Researcher: The target is the antibiotic resistance protein McbG: MEYQNEEFEAETFKDTDLTDVSFKDSRFIDCDFENCNLSNVDLDNTKFQNIRFKSCKILGLDFSKCNDFILAFGFEDSFLSLSVFSNMNLENTDFTNCQIYDCDFVNTNLTNANFENSDLKNSLFKKSNLSFTSFKNAKNYDINPNENFLKKTVFSIPEVISLLDIYDIVLG

The starting design is a 71-residue minibinder: SDMPYPLEGIGDMSAAALDALILKHGKSEENIEIIREGVRQALANGKITEAEFKALMKKVEEALAAVRAAQ

Computed backbone of the complex, before any changes:
């Protein structure tokens, strides 16, 4: 099936292996991806308008190449790795109950974004707006509070202690 | 090594995923050797073009130089 230069509206892609496909120049509107493998998908000029990724495997995707016109998506129960969200407006975006490994959130507006219950191992947050962002019950994040904007950002004890990792201190 | 991706998996990565892999995990000679072999396999598996292979190998060698300079 061809996924390039196409329009998909109100579609559910379920149990689908989409590895190595191209979404280039395509528009997805009100679509769900459920239990899909999206590894190595080409996102050049892809429009995502109200998209939900649930139980997906997302490896090596550069979302910063998406067209930002009415961009809206969210992730739940998914595995994301080696993926890029840099320079994006991801206000109010859900990343709930996800494994988010080796991902980049550089210069990203994550205001009101939700990382609840997510594992953020080796993911980079730099120059990002984390205002009202929830990391409730999230783990393995490495967030430098001097390199990101924090305002009423939600963290859990004891994981919040990792924000001190930039200091030369010893915790007993 | 602390490489969380097996060699067979690396050999199936796209150029974009390999670029990110070099950036995130190209921080030790052991990991760089694994990545180098994976990039070669990706070319052999048709996952990357020859132009992409040359660009990635340049980044691999730059990462190796940086690791050696830091020792």
């Amino acid at each position: 099936m061809e996924y390039q230069n196409e329009e998909f509206e109100a579609e559910t892609f379920k149990d689908t292996d989409l590895t190595d496909v191209s979404f280039k120049d395509s528009r997805f509107i009100d679509c769900d991806f459920e239990n899909c493998n999206l590894s190595n998908v080409d996102l050049d000029n892809t429009k995502f308008q109200n998209i939900r990724f649930k139980s997906c495997k997302i490896l090596g995707l550069d979302f910063s190449k998406c067209n930002d016109f009415i961009l809206a998506f969210g992730f739940e129960d998914s595995f994301l790795s080696l993926s890029v969200f840099s320079n994006m407006n991801l206000e109010n975006t859900d990343f709930t109950n996800c494994q988010i490994y080796d991902c980049d959130f550089v210069n990203t507006n994550l205001t009101n974004a939700n990382f609840e219950n997510s594992d953020l191992k080796n993911s980079l947050f730099k120059k990002s707006n984390l205002s009202f962002t929830s990391f409730k019950n999230a783990k393995n994040y490495d967030i430098n509070p001097n390199e990101n904007f924090l305002k009423k950002t939600v963290f859990s004890i004891p994981e919040v202690i990792s924000l001190l990792d930039i200091y030369d201190i010893v915790l007993g | 090594s602390d490489m969380p991706y097996p060699l067979e998996g690396i050999g199936d990565m796209s150029a974009a995923a390999l670029d990110a892999l070099i950036l995130k995990h190209g921080k030790s000679e052991e990991n760089i050797e694994i990545i180098r072999e994976g990039v070669r396999q990706a070319l052999a598996n048709g996952k990357i073009t020859e132009a992409e292979f040359k660009a990635l190998m340049k980044k691999v060698e730059e990462a190796l130089a940086a690791v050696r300079a830091a020792q």

What is the site like?

Modeller: It spans strands and loops of McbG, with hydrophobic Leu82 and Val84, acidic Asp20, Asp62, Asp102 and Asp104, and the loop residues Asn40 and Gly60. All structures and outcomes here are computed predictions, plausible but unverified by measurement.

Researcher: Call the best design so far the incumbent. My colleague thinks D12I, in the binder's first helix, weakens binding. Is that true?

Modeller: The start has no reliable docked position, so Asp12's contacts are unknown. Yes, predicted binding is weaker. The variant cannot be placed either, so contacts offer no explanation.

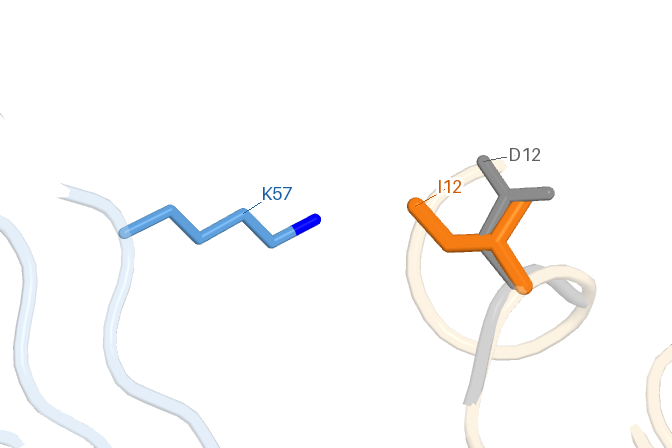
D12I near target Lys57, with the old binder overlaid on the new pose, the old side chain gray, the new one orange and target residues blue. In every panel, a dashed line is a polar contact in that particular model; some don't hold up in repeat predictions, and the text doesn't count them.

Researcher: Assuming Y5N were built, replacing a loop tyrosine whose partners are unknown, would it beat the incumbent?

Modeller: Probably not; it would fall short. An aromatic ring is lost, but the docking remains too uncertain to say why that matters.

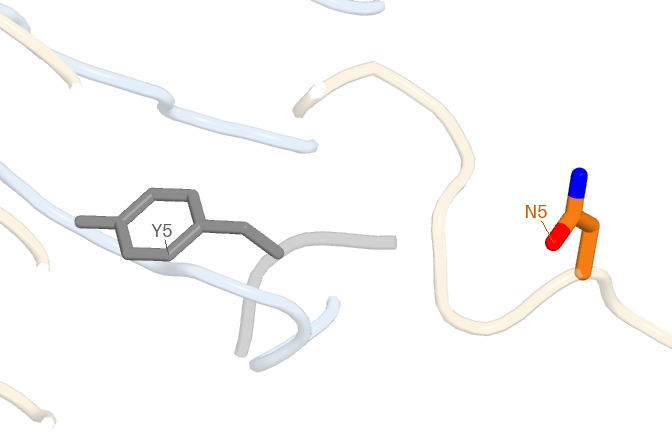
Y5N, with the old binder overlaid on the new pose and no target residue close enough to draw.

Researcher: After L21F in helix 2, where the leucine's contacts are also unknown, how well does the binder bind?

Modeller: Probably less well than before. Again there is no dependable pose to interpret, and the start remains the incumbent.

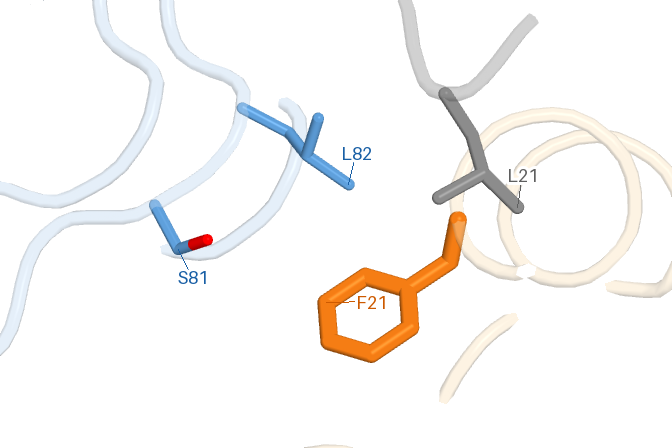
L21F with target Ser81 and Leu82.

Researcher: D12T+S14N changes helix 1 and the following loop, where neither old residue has known partners. Does it bind more poorly, as my colleague suspects?

Modeller: No, it is predicted to bind more strongly and becomes the incumbent. The binder now has a defined pose: the backbones of Thr12 and Asn14 hydrogen-bond to target Asn40, and Asn14 also rests against it. This may anchor the loop, though neither substitution can take the credit alone.

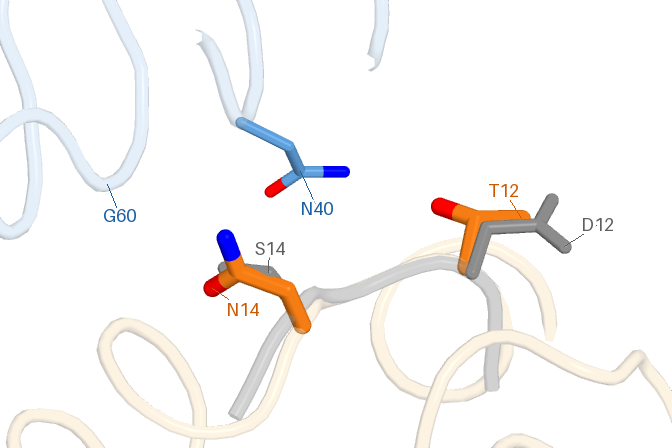
D12T+S14N with target Asn40 and Gly60.

Researcher: In that pose, binder Leu21 only grazes target Leu82. Would L21D beat the incumbent?

Modeller: Probably not; it would fall far short. The defined pose is lost. A charge beside Leu82 may be costly, or the leucine may support the binder's own fold.

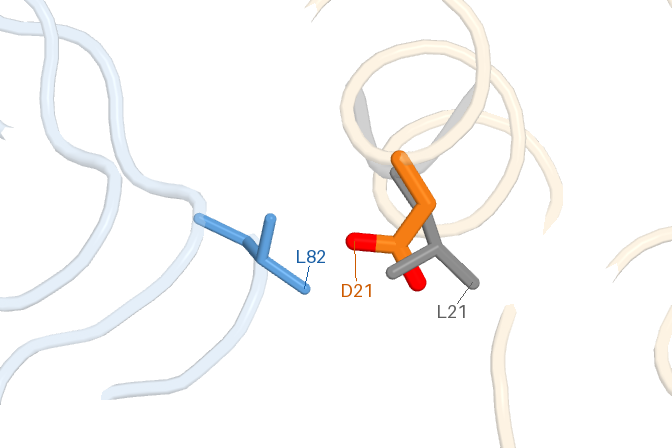
L21D overlaid on the earlier pose, beside target Leu82.

Researcher: Binder Tyr5 now lies against target Leu82 and Asp102, hydrogen-bonding to the latter. How is binding after Y5N in this background?

Modeller: Probably far weaker, with no reliable docking. Asparagine is presumably too short to span both partners.

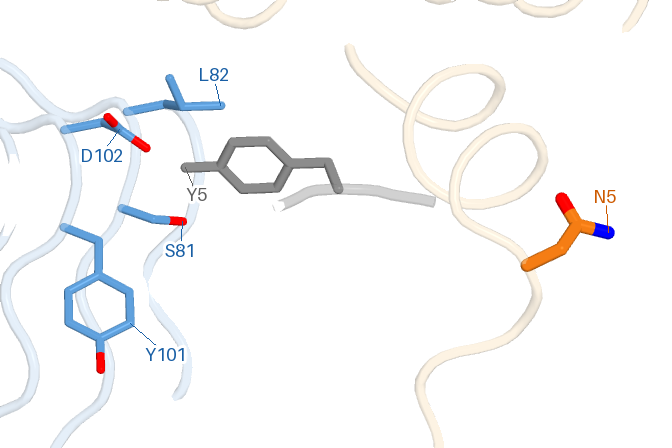
Y5N overlaid on the earlier pose, with target Ser81, Leu82, Tyr101 and Asp102.

Researcher: In helix 2, Ala17 brushes target Asn40, Leu59, Gly60 and Leu82, while Ala20 sits against Leu82. My colleague expects A17G+A20S to bind more poorly. Does it?

Modeller: Yes, far more poorly in the prediction, and its placement becomes uncertain. Glycine tends to loosen helices, and serine puts a hydroxyl against a hydrophobic surface. Either could be responsible.

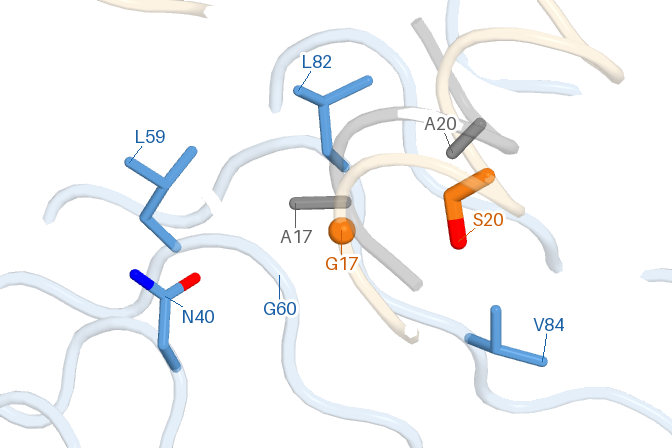
A17G+A20S with target Asn40, Leu59, Gly60, Leu82 and Val84.

Researcher: Y5F keeps the ring that meets target Leu82 but removes the hydroxyl available to Asp102. If built, would it outdo the incumbent?

Modeller: Probably not; it would be far behind, without a dependable pose. Since the ring alone does not suffice, the tyrosine's hydrogen bond to Asp102 seems important.

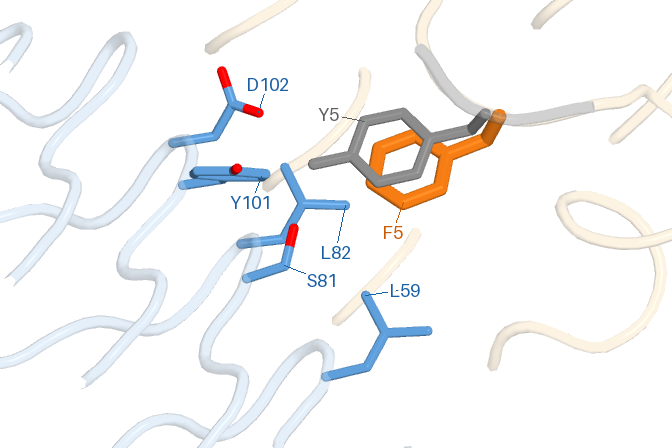
Y5F with target Leu59, Ser81, Leu82, Tyr101 and Asp102.

Researcher: Binder Leu21 skims target Leu82, and Lys24 lies against target Asp102 while forming a salt bridge with Asp104. How well does L21F+K24E bind?

Modeller: Probably far less well, and it no longer docks convincingly. Glutamate would plausibly repel both aspartates, but L21F was unfavorable alone in the starting design and may share the blame.

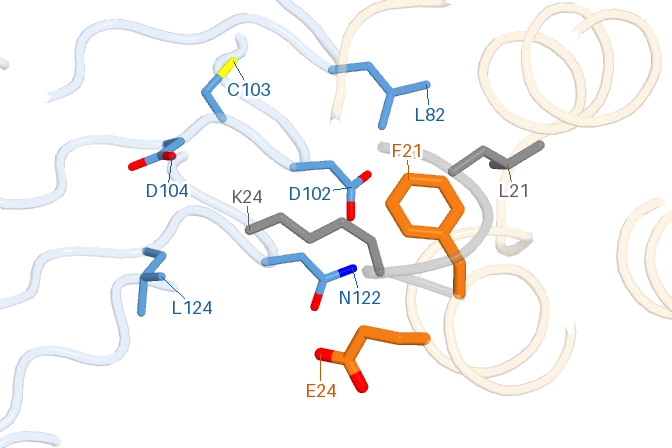
L21F+K24E with target residues including Leu82, Asp102 and Asp104.

Researcher: Leu23, in helix 2, makes no lasting target contact. Is L23R a poorer binder, as my colleague thinks?

Modeller: No, predicted binding is far stronger, and it becomes the incumbent. Arg23 forms a salt bridge with target Asp104. Binder Asn14 and Lys24 also gain hydrogen bonds to the backbones of target Asn40 and Cys103, respectively. Another positive charge at the acidic patch probably seats the binder more firmly.

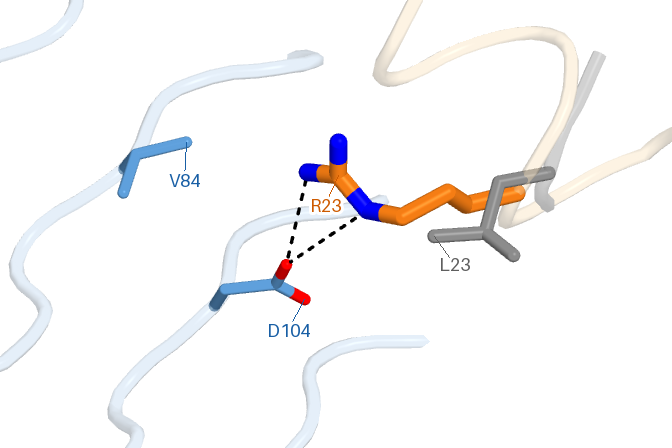
L23R with target Val84 and Asp104.

Researcher: Binder Asn14 now touches target Asn40, with hydrogen bonds involving each one's backbone. Would N14Q beat the incumbent?

Modeller: Probably not; it would fall far short. Gln14 still touches Asn40 but trades those bonds for one to target Asp20, and binder Lys24 loses its bond to Cys103. The extra methylene seems to spoil a close fit.

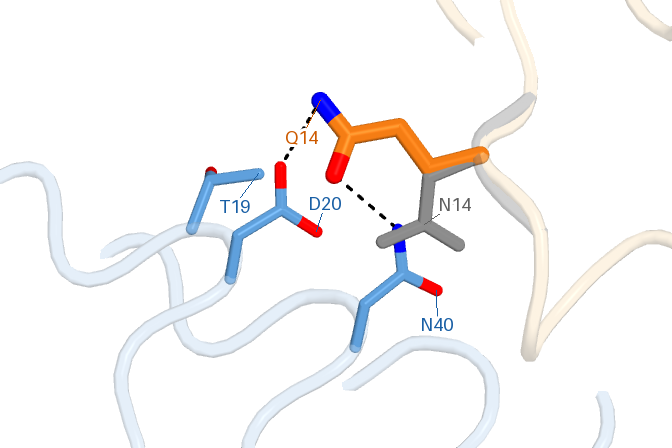
N14Q, with the old binder overlaid on the new pose, near target Thr19, Asp20 and Asn40.

Researcher: Binder Thr12 hydrogen-bonds to target Asn40 through its backbone. After T12K, how is binding?

Modeller: Probably about as good as before, so threonine stays. Lys12 keeps the bond, presumably because it does not involve the side chain.

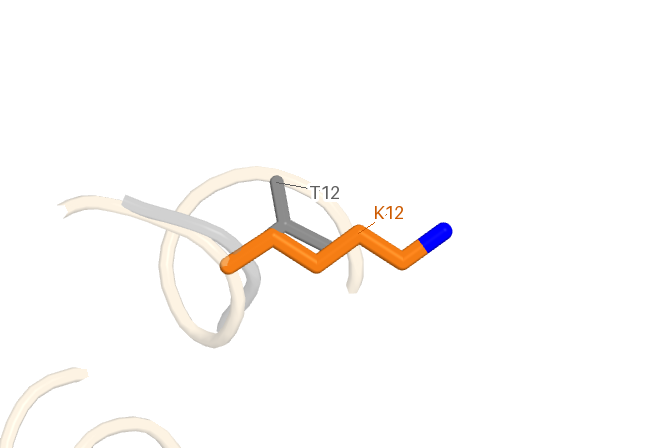
T12K, with no target residue close enough to draw.

Researcher: Binder Ala20 rests on target Leu82. My colleague thinks A20L weakens binding. Is that so?

Modeller: No, it is predicted to strengthen it, and is carried forward. Leu20 reaches target Leu82, Ser83, Val84 and Asp104, while binder Asn14 switches a hydrogen bond from the backbone of target Asn40 to that of Gly60. The larger side chain likely covers surface that alanine leaves open.

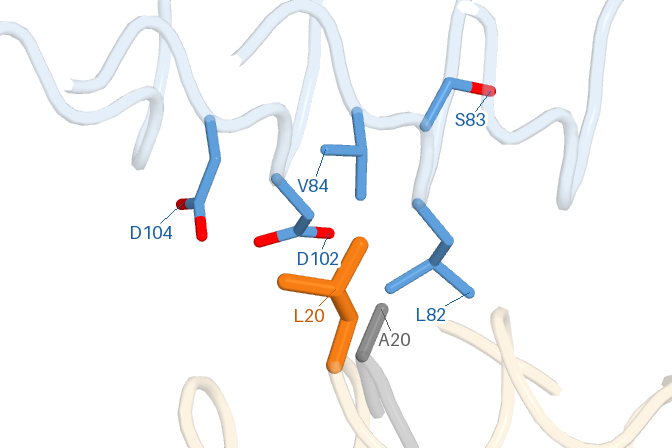
A20L with target Leu82, Ser83, Val84, Asp102 and Asp104.

Researcher: His25 in helix 2 touches and hydrogen-bonds to target Asp102, and Lys47, in a binder loop, forms a salt bridge with target Asp20. Would H25R+K47Q bind better?

Modeller: Probably not; it would fall short. Arg25 makes a salt bridge with Asp102 but approaches target Lys121, and Gln47 offers Asp20 only a hydrogen bond. Binder Tyr5 gains contact with target Ser81, but Leu20 loses Ser83 and Val84, and Asn14 its bond to Gly60. Repulsion from Lys121 or the lost charge pair could each contribute.

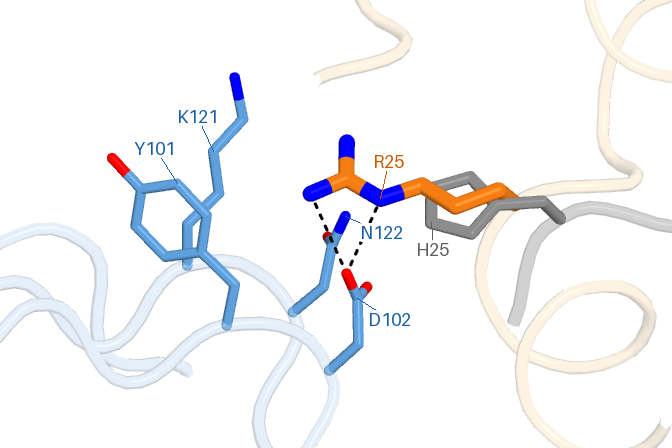
H25R with target Tyr101, Asp102, Lys121 and Asn122.

Researcher: Returning to binder Thr12 and its backbone bond to target Asn40, how well does T12Q bind?

Modeller: Probably about as well as the incumbent, which stays. The bond persists. This position seems to accept several polar side chains, although isoleucine was unfavorable in the starting design.

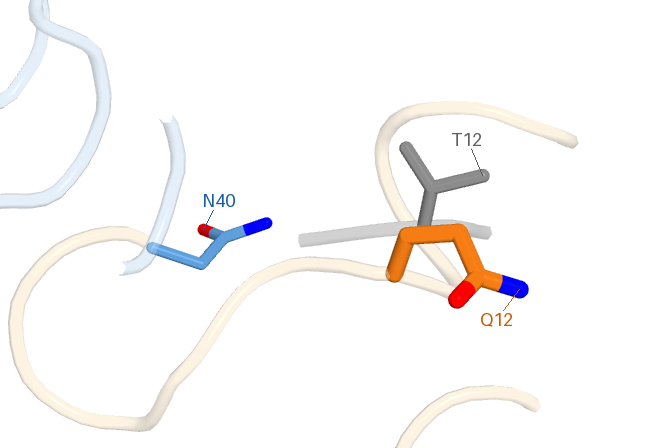
T12Q with target Asn40.

Researcher: Binder Lys24 touches target Asp102, pairs with Asp104 and bonds to the backbone of Asn122, while His25 touches and bonds to Asp102. Does K24L+H25K bind more poorly, as my colleague believes?

Modeller: Yes, predicted binding is far weaker. Leu24 keeps only the contact with Asp102, Lys25 forms a salt bridge there, and Leu20 loses target Val84. The new charge apparently cannot replace the lost polar contacts, though the two substitutions' effects cannot be separated.

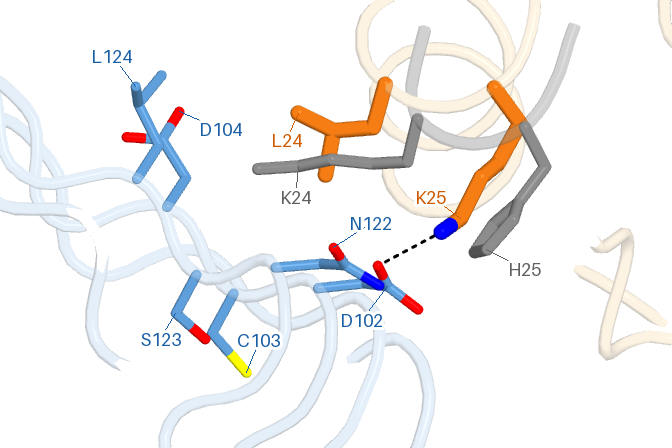
K24L+H25K with target residues including Asp102, Cys103, Asp104 and Asn122.

Researcher: Ala16, in helix 2, has no consistent partner on the target. Assuming A16V were built, would it beat the incumbent?

Modeller: Most likely, yes, and it is kept. Val16 settles against target Gly60 and Asp62, and binder Asn14 now packs against Gly60 too. Valine probably fills space beside the glycine, whose lack of a side chain allows a close approach.

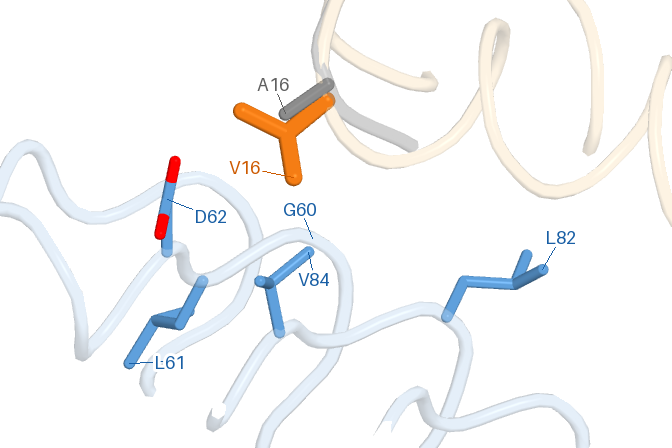
A16V with target Gly60, Leu61, Asp62, Leu82 and Val84.

Researcher: The binder's own Val60, in helix 4, makes no persistent target contact. How is binding after V60L?

Modeller: Probably about the same, so valine stays. Leu60 finds no steady partner either, which may explain the tie. Binder Leu21 gains packing against target Leu82, without evident benefit.

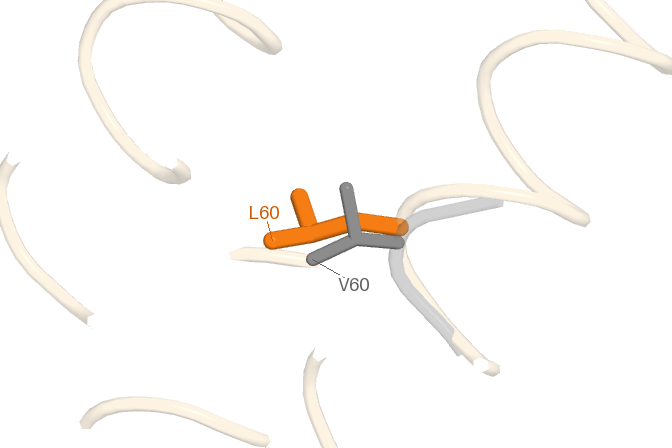
V60L, with no target residue close enough to draw.

Researcher: Which design is best overall?

Modeller: The one carrying D12T+S14N+A16V+A20L+L23R, which has a confidently modelled interface and is predicted to bind far better than the start: SDMPYPLEGIGTMNAVALDLLIRKHGKSEENIEIIREGVRQALANGKITEAEFKALMKKVEEALAAVRAAQ

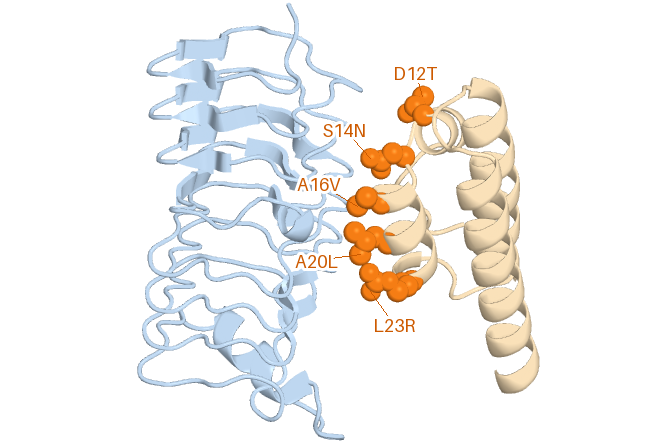
The final complex, with the target pale blue, the binder pale orange and side chains that differ from the start as orange spheres.

Researcher: What does this target want from a binder?

Modeller: The predictions favor nonpolar cover for target Leu82, supplied by binder Tyr5, Met13, Ala17 and Leu20, with the leucine extending to Val84 and Val16 fitting against target Gly60 and Asp62.

At target Asp102 and Asp104, they favor hydrogen-bond donors and positive charge: Tyr5 and His25 for Asp102, and Arg23 and Lys24 for Asp104. Lys24 also reaches the target backbone at Cys103 and Asn122. Elsewhere, binder Asn14 fits between target Asn40 and Gly60, and Lys47 pairs with target Asp20. Binder position 12 contributes its backbone and accepts threonine, lysine or glutamine.

They disfavor removing Tyr5's hydroxyl, lengthening Asn14, and putting aspartate or phenylalanine at 21. Less certainly, since these substitutions come in pairs, they argue against glycine at 17 with serine at 20, arginine at 25 with glutamine at 47, and giving up the positive charge at 24.